The surface this binder covers combines the side of a helix, where charged and nonpolar side chains lie together, with neighbouring strands rich in nonpolar residues. It belongs to the target, an RNase A-like domain-containing protein from an unclassified Chryseobacterium.

Target sequence, possibly one domain of the protein: MATSVTPAPAEASTFTNEAVAESVIRSTIRSNRTAIKSWLKGSNSVDNLVLEYNGVNNIGRGIMRNTGIINELNNARIVLKSNGSGNYFILTAFPK

The binder is a 64-residue minibinder with four helices.

Starting sequence: VSEFNFRPAIFAALQGPRRFARMSEDEALAAFEAWLRERGYPPLSDEDRREFRRWHREVRRALA

In silico complex, binder last:
Amino acid sequence: MATSVTPAPAEASTFTNEAVAESVIRSTIRSNRTAIKSWLKGSNSVDNLVLEYNGVNNIGRGIMRNTGIINELNNARIVLKSNGSGNYFILTAFPK
Amino acid sequence: VSEFNFRPAIFAALQGPRRFARMSEDEALAAFEAWLRERGYPPLSDEDRREFRRWHREVRRALA
């Protein structure tokens, strides 16, 4: 369609089930341990850390906000927030 | 880094982040406590409930 207008991303998305959600979140944390450690020690830990999971298999689905069409999703985003004490918590995680 | 911190995040992810953010704190907490009971996890302490509510507010702020 128009070059400056892309279809809205999934308005709401969810993982296929609990086991998939846990696997994606844990896999993403494990694959990024070094980046997370560096982020927690660095001055940039005041910003959230965005981690990307990229897969080839369906791990969830989303609903396009303007059409209601359900999309199968293979990727995910996990956002971490520093707790201010050298640790973090998962702020949000979702398929995309 | 504690693996125990994954449970609220997994729960919220299963709801969908925007749906979770639209829940009231009371609804979100009650739903999470029910989710834990179904899985045989111990009930939340009062301190854990306060931490969950604080985290839910952070999620809402981030998605506002």

All structures and outcomes here are computed rather than measured, so experiments might tell a different story. Each design is made by editing the best design so far and is compared with it.

What does W55V do in the binder's fourth helix?

Prediction: This design is a far poorer predicted binder than the start. The tryptophan rests against target F89 and hydrogen-bonds to the backbone of target I90. With valine, the binder cannot be placed reliably. A short side chain with no hydrogen-bond donor probably cannot secure this strand.

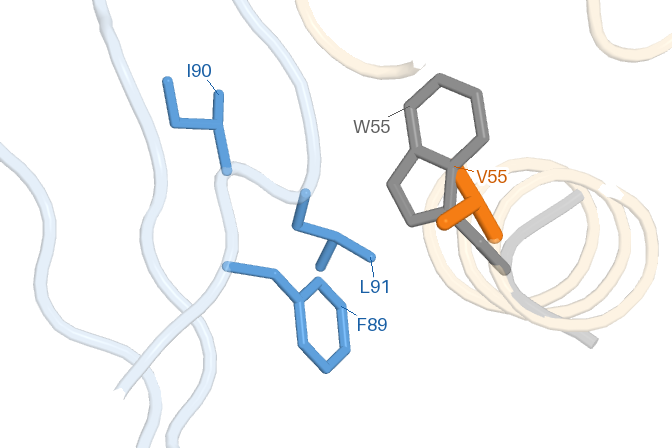
W55V overlaid on the earlier pose near target F89, I90 and L91, with the old side chain gray, the new one orange and target residues blue. These views use one predicted model apiece and draw its polar contacts as dashes; the text follows the consensus of the predictions, so the two can differ.

How does W55Y fare at the same position?

Prediction: It gives a poorer predicted binder. Tyrosine keeps the packing against target F89 and the hydrogen bond to the I90 backbone, but the binder shifts. Its donor sits differently from tryptophan's, so making the same bond may require a less favorable placement.

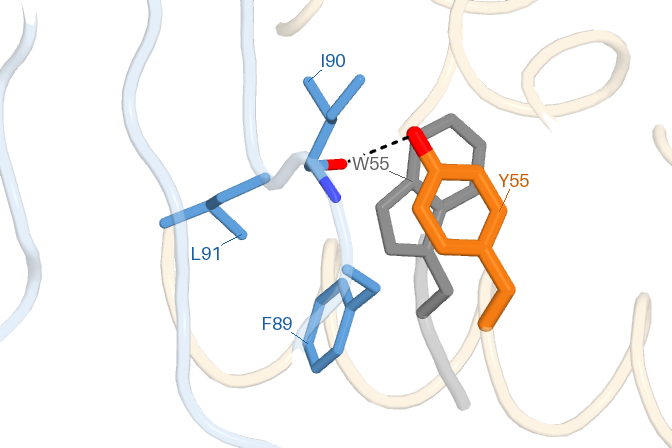
W55Y beside target F89, I90 and L91.

What follows from A9G in the first helix?

Prediction: The result is a poorer predicted binder. Alanine's methyl group lies against target I90, which glycine only grazes. The binder shifts, and its F6, A13 and L14 lose contact with target I25, F15 and N17, respectively. Glycine may both leave a gap and loosen the helix.

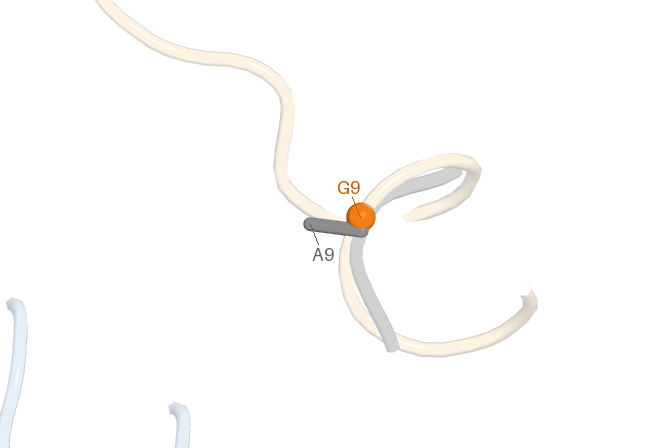
A9G, with the earlier binder overlaid on the new pose and no target residue near enough to draw.

What happens with W35Y/A62F, in the third and fourth helices?

Prediction: Together they make a better predicted binder. Tyrosine preserves tryptophan's packing against target E18 and adds a hydrogen bond to it. Where alanine meets only target L91, phenylalanine also reaches V79 and T92. Binder R7 gains salt bridges to target E18 and E22 as well. Either edit could be responsible, and both are carried forward.

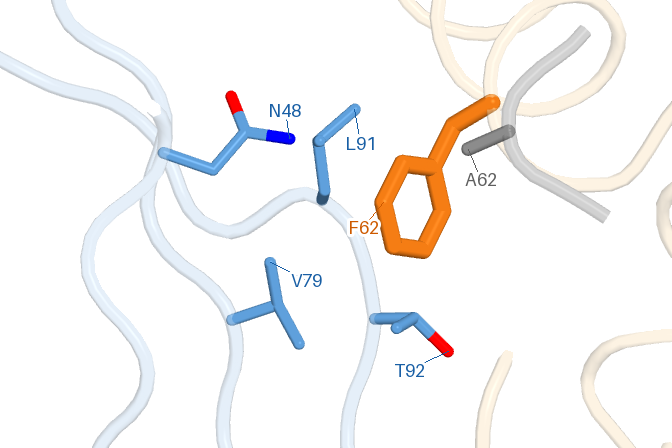
A62F among target N48, V79, L91 and T92.

How does the first helix take F6L?

Prediction: The leucine design is a better predicted binder, and the edit is kept. Phenylalanine touches target I25, R26, I29 and I90, while leucine retains only I25 and R26. Elsewhere, binder R18 comes against target E11. The contacts do not readily explain the gain, though a smaller side chain may sit more comfortably against the target helix.

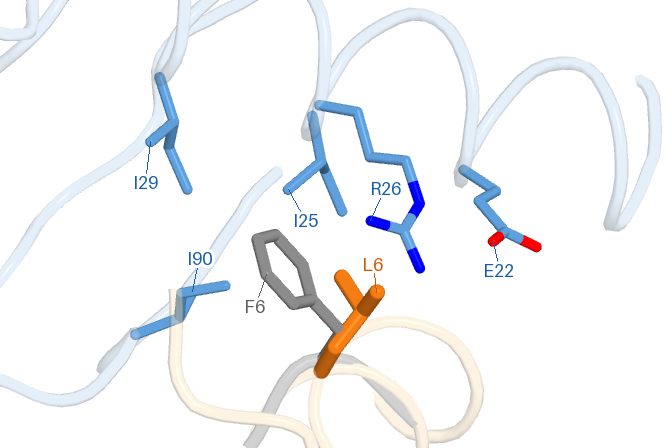
F6L with target E22, I25, R26, I29 and I90.

What is the effect of N5E, one position earlier?

Prediction: A far poorer predicted binder results. Asparagine nestles against target F89 and I90 and hydrogen-bonds to the I90 backbone. Glutamate merely brushes target Y88, with the binder in a different pose. Unlike an amide, a carboxylate cannot donate a hydrogen bond, which may be why it suits this strand less well.

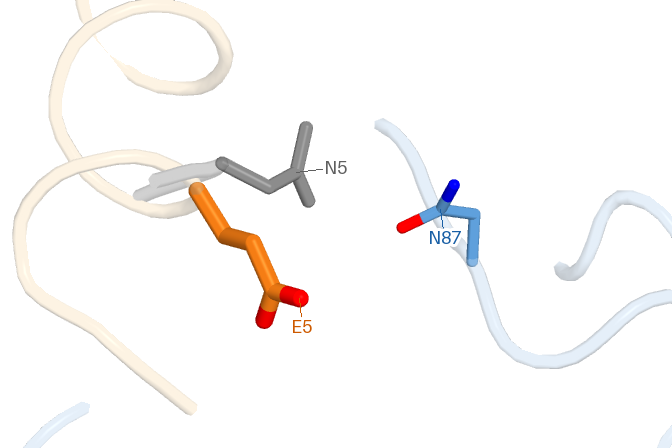
N5E near target N87, with the earlier binder overlaid on the new pose.

Where does L6Y lead?

Prediction: It leads to a far poorer predicted binder. Leucine sits against target I25 and R26. Tyrosine keeps R26, trades I25 for I29 and hydrogen-bonds to target R30, in a different binding arrangement. Its larger, polar-tipped ring may be hard to accommodate where leucine fits.

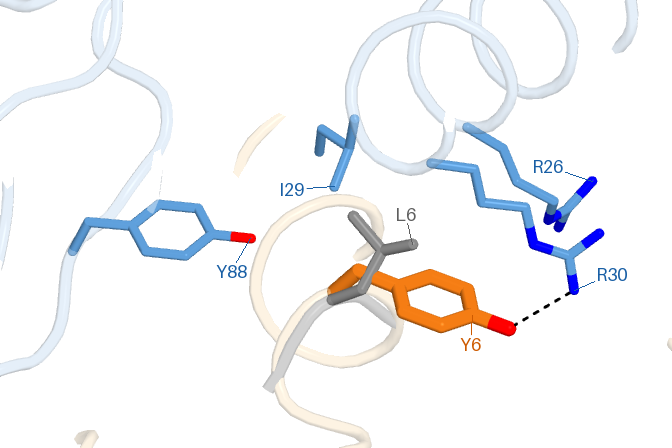
L6Y near target R26, I29, R30 and Y88, with the earlier binder overlaid on the new pose.

What comes of R39K/W55F, in the third and fourth helices?

Prediction: This pair yields a far poorer predicted binder. Arginine packs and forms a salt bridge with target E18, whereas lysine pairs with E22. Phenylalanine still meets target F89 but has no donor for the I90 backbone. The binder shifts, and its N5 also loses hold of that strand. The lost backbone bonds are a plausible cause, but neither edit is tested alone.

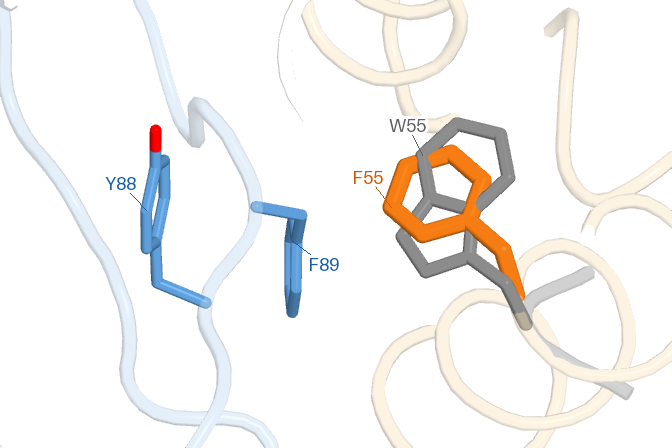
W55F near target Y88 and F89, with the earlier binder overlaid on the new pose.

What does P8A do in the first helix?

Prediction: It produces a better predicted binder and is carried forward. Neither proline nor alanine makes lasting contact with the target, although binder V1 now rests on target I90. Proline lacks the backbone hydrogen that helices use for bonding, so alanine may help indirectly by steadying this helix.

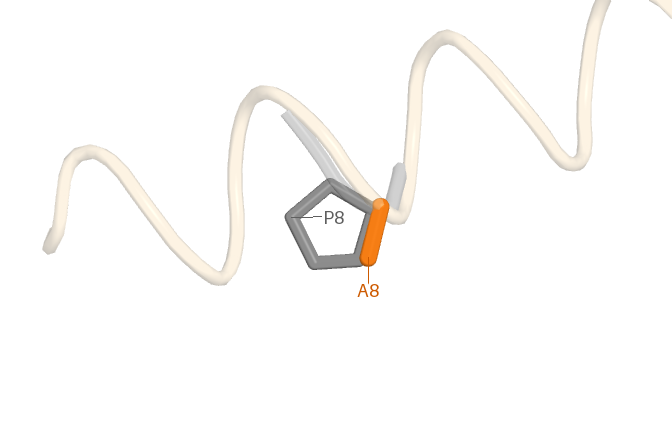
P8A, with no target residue near enough to draw.

How does L14D fare, farther along that helix?

Prediction: As a predicted binder, it is about equal to the best design so far. Leucine lies against target N17 and E18, with a backbone hydrogen bond to T14. Aspartate gives these up and brings a negative charge near target E18, which loses its salt bridge with binder R7 and its packing with binder R39. A new salt bridge between binder E58 and target K81 may compensate. The edit is not kept.

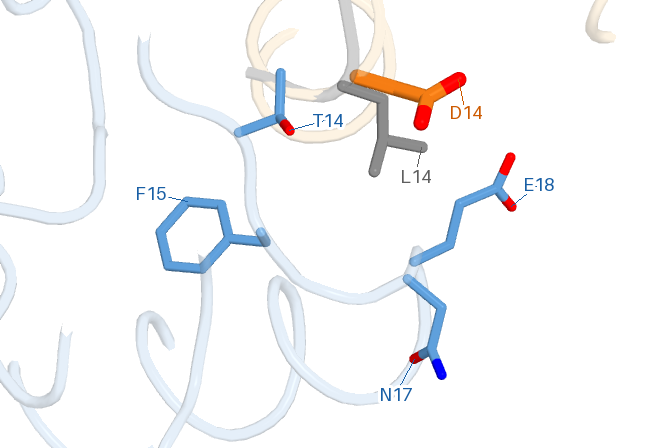
L14D beside target T14, F15, N17 and E18.

What happens with F62E in the fourth helix?

Prediction: Glutamate makes this a poorer predicted binder. Phenylalanine covers target V79, L91 and T92, while glutamate keeps only L91 and adds a hydrogen bond to target N48. That bond apparently does not repay the loss of a ring on a largely nonpolar patch.

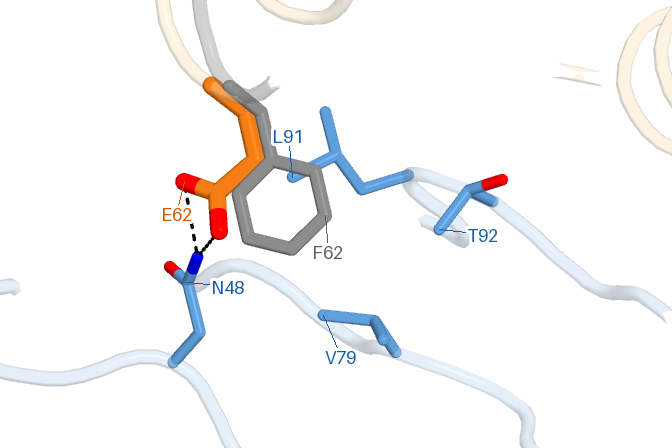
F62E among target N48, V79, L91 and T92.

What follows from P17Q in the second helix?

Prediction: The design is a far poorer predicted binder. Proline leans on target F94, whereas glutamine hydrogen-bonds to the target I90 backbone in a different pose. Proline rings often pack well against aromatic rings, and this pairing may help position the binder.

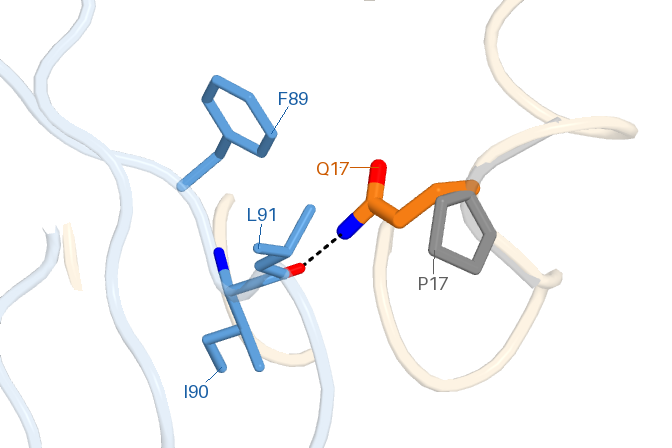
P17Q near target F89, I90 and L91, with the earlier binder overlaid on the new pose.

How does Y35K/V59F compare, in the third and fourth helices?

Prediction: The combination is a far poorer predicted binder. Tyrosine packs and hydrogen-bonds with target E18, which lysine hardly reaches despite its opposite charge. Phenylalanine extends valine's contact with target L91 to T92. Binder I10 gains target A21, but binder P17 and R39 lose their packing on target F94 and E18, and binder E3 nears the like-charged target E22. The cost cannot be assigned to either edit.

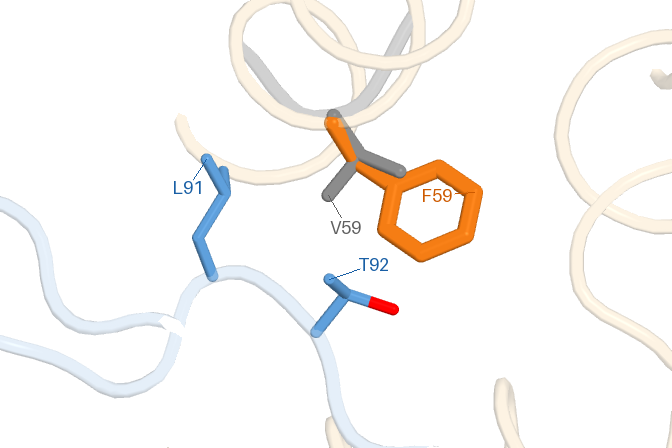
V59F beside target L91 and T92.

What does N5E do now that the binder carries P8A?

Prediction: It again gives a poorer predicted binder, though the drop is smaller. Asparagine's packing and its hydrogen bond to the target I90 backbone give way to glancing contact with target Y88 and F89. Binder L6 also loses target I25. Glutamate seems ill suited here in either background.

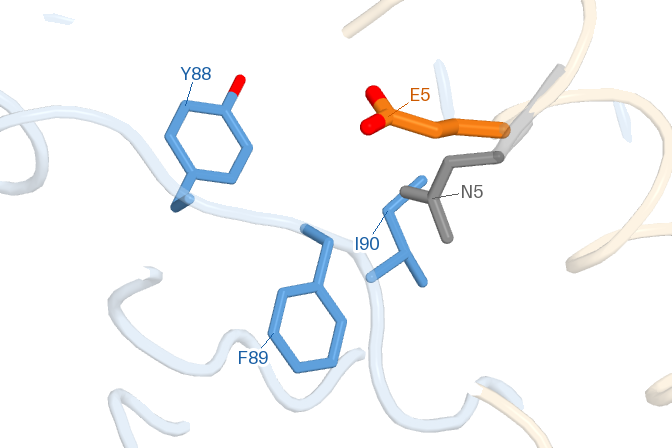
N5E beside target Y88, F89 and I90.

And what about N5Y?

Prediction: This too is a poorer predicted binder. Tyrosine retains asparagine's contact with target F89 but neither packs nor bonds with I90. Binder V1 gains contact with target I29 and a backbone hydrogen bond to Y88, while binder P17 leaves target F94. Both replacements suggest that a compact amide able to reach the strand backbone matters.

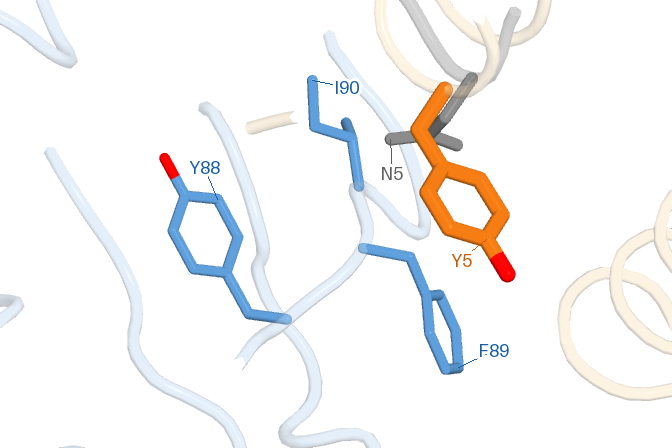
N5Y beside target Y88, F89 and I90.

What comes of L6Y/L14Y, both in the first helix?

Prediction: They make a far poorer predicted binder. Binder Y6 adds target I29 and I90 to leucine's I25 and R26, and binder Y14 keeps leucine's contacts with target T14, N17 and E18. Binder V1 and A13 gain contacts with target N87 and A93, while binder R7 loses its salt bridge to target E18. These changes hardly explain so large a drop, but the earlier result for L6Y alone makes that edit a suspect.

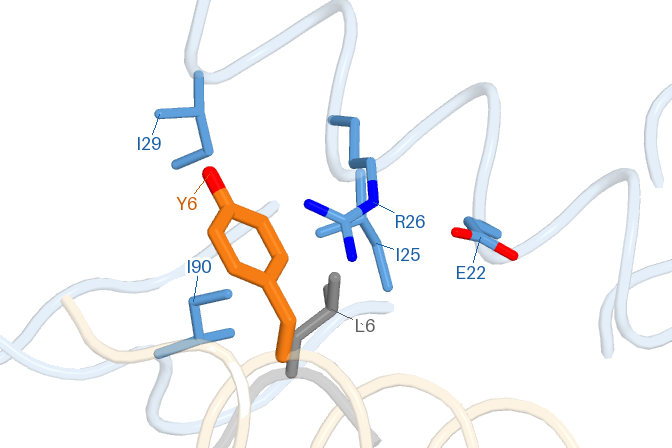
L6Y with target E22, I25, R26, I29 and I90.

What is the effect of R7E, a charge reversal in the first helix?

Prediction: The reversal leaves a poorer predicted binder. Arginine forms salt bridges with target E18 and E22, despite lying near the positive target R26. Glutamate pairs with R26 instead, and the binder sits differently. Matching the target's acidic patch appears to matter more than relieving that repulsion.

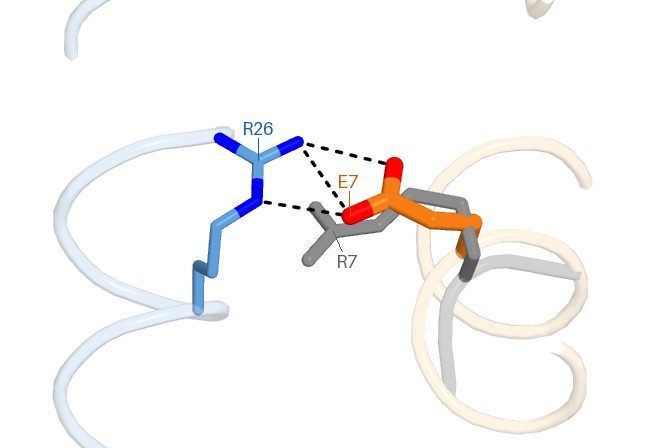
R7E near target R26, with the earlier binder overlaid on the new pose.

How does A13F/Y35L fare, in the first and third helices?

Prediction: The outcome is a far poorer predicted binder. Alanine sits against target F15 with a backbone hydrogen bond to T14, whereas phenylalanine meets target A93 instead. Leucine has none of tyrosine's hold on target E18, and binder R39 stops packing there too. Crowding at binder position 13, lost contact at 35, or both could be responsible.

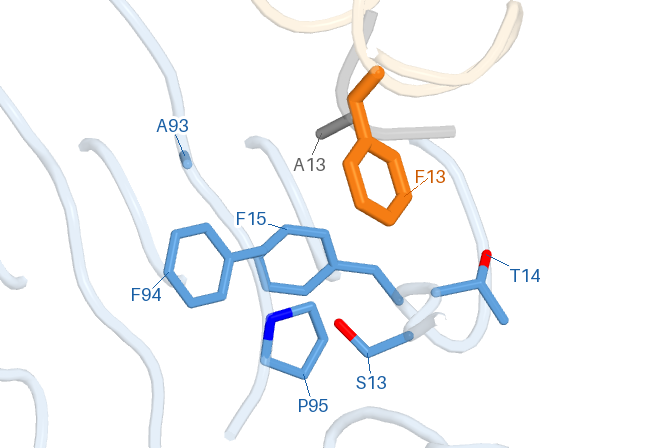
A13F near target T14, F15, A93 and F94.

The best design overall carries F6L/P8A/W35Y/A62F. It is a far better predicted binder than the start, and its interface is modelled with confidence.

Final sequence: VSEFNLRAAIFAALQGPRRFARMSEDEALAAFEAYLRERGYPPLSDEDRREFRRWHREVRRFLA

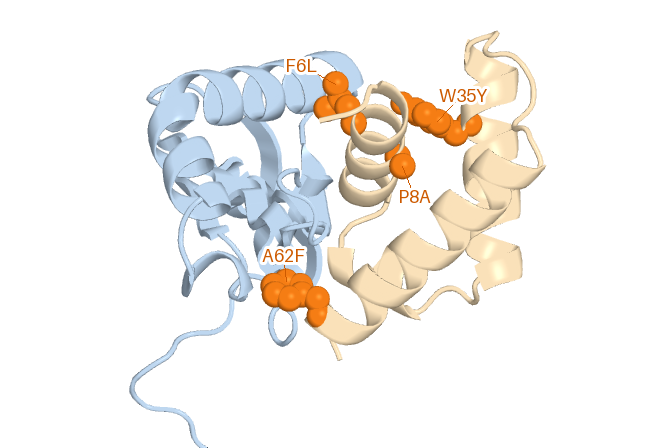
The whole final complex, with the target pale blue, the binder pale orange and the side chains of F6L/P8A/W35Y/A62F as orange spheres.

Along the target's strands, the predictions favor a binder that combines packing with hydrogen bonds to the backbone. Binder N5 and W55 do this at target F89 and I90, and every design replacing either fares worse. Around them, the favored design uses nonpolar side chains: small A9 against target I90, A13 against target F15, P17 against target F94, and V59 and F62 over target L91. At binder position 62, the aromatic ring is preferred to glutamate.

On the target's helix, the predictions favor complementary charge and a moderate fit. Binder R7 pairs with target E18 and E22, binder Y35 and R39 also hold E18, and binder E3 pairs with target R26. Leucine is preferred to either aromatic tried at binder position 6. The support for binder A13, Y35, R39 and V59 is less direct, since they change only in paired edits, and E3 is never varied.

Away from direct contact, the predictions favor alanine over proline at binder position 8, while position 14, though at the interface, tolerates aspartate. They argue against glycine at binder position 9, glutamate at 5, 7 or 62, tyrosine at 5 or 6, glutamine at 17, and new hydrogen bonds that come at the price of the established pose.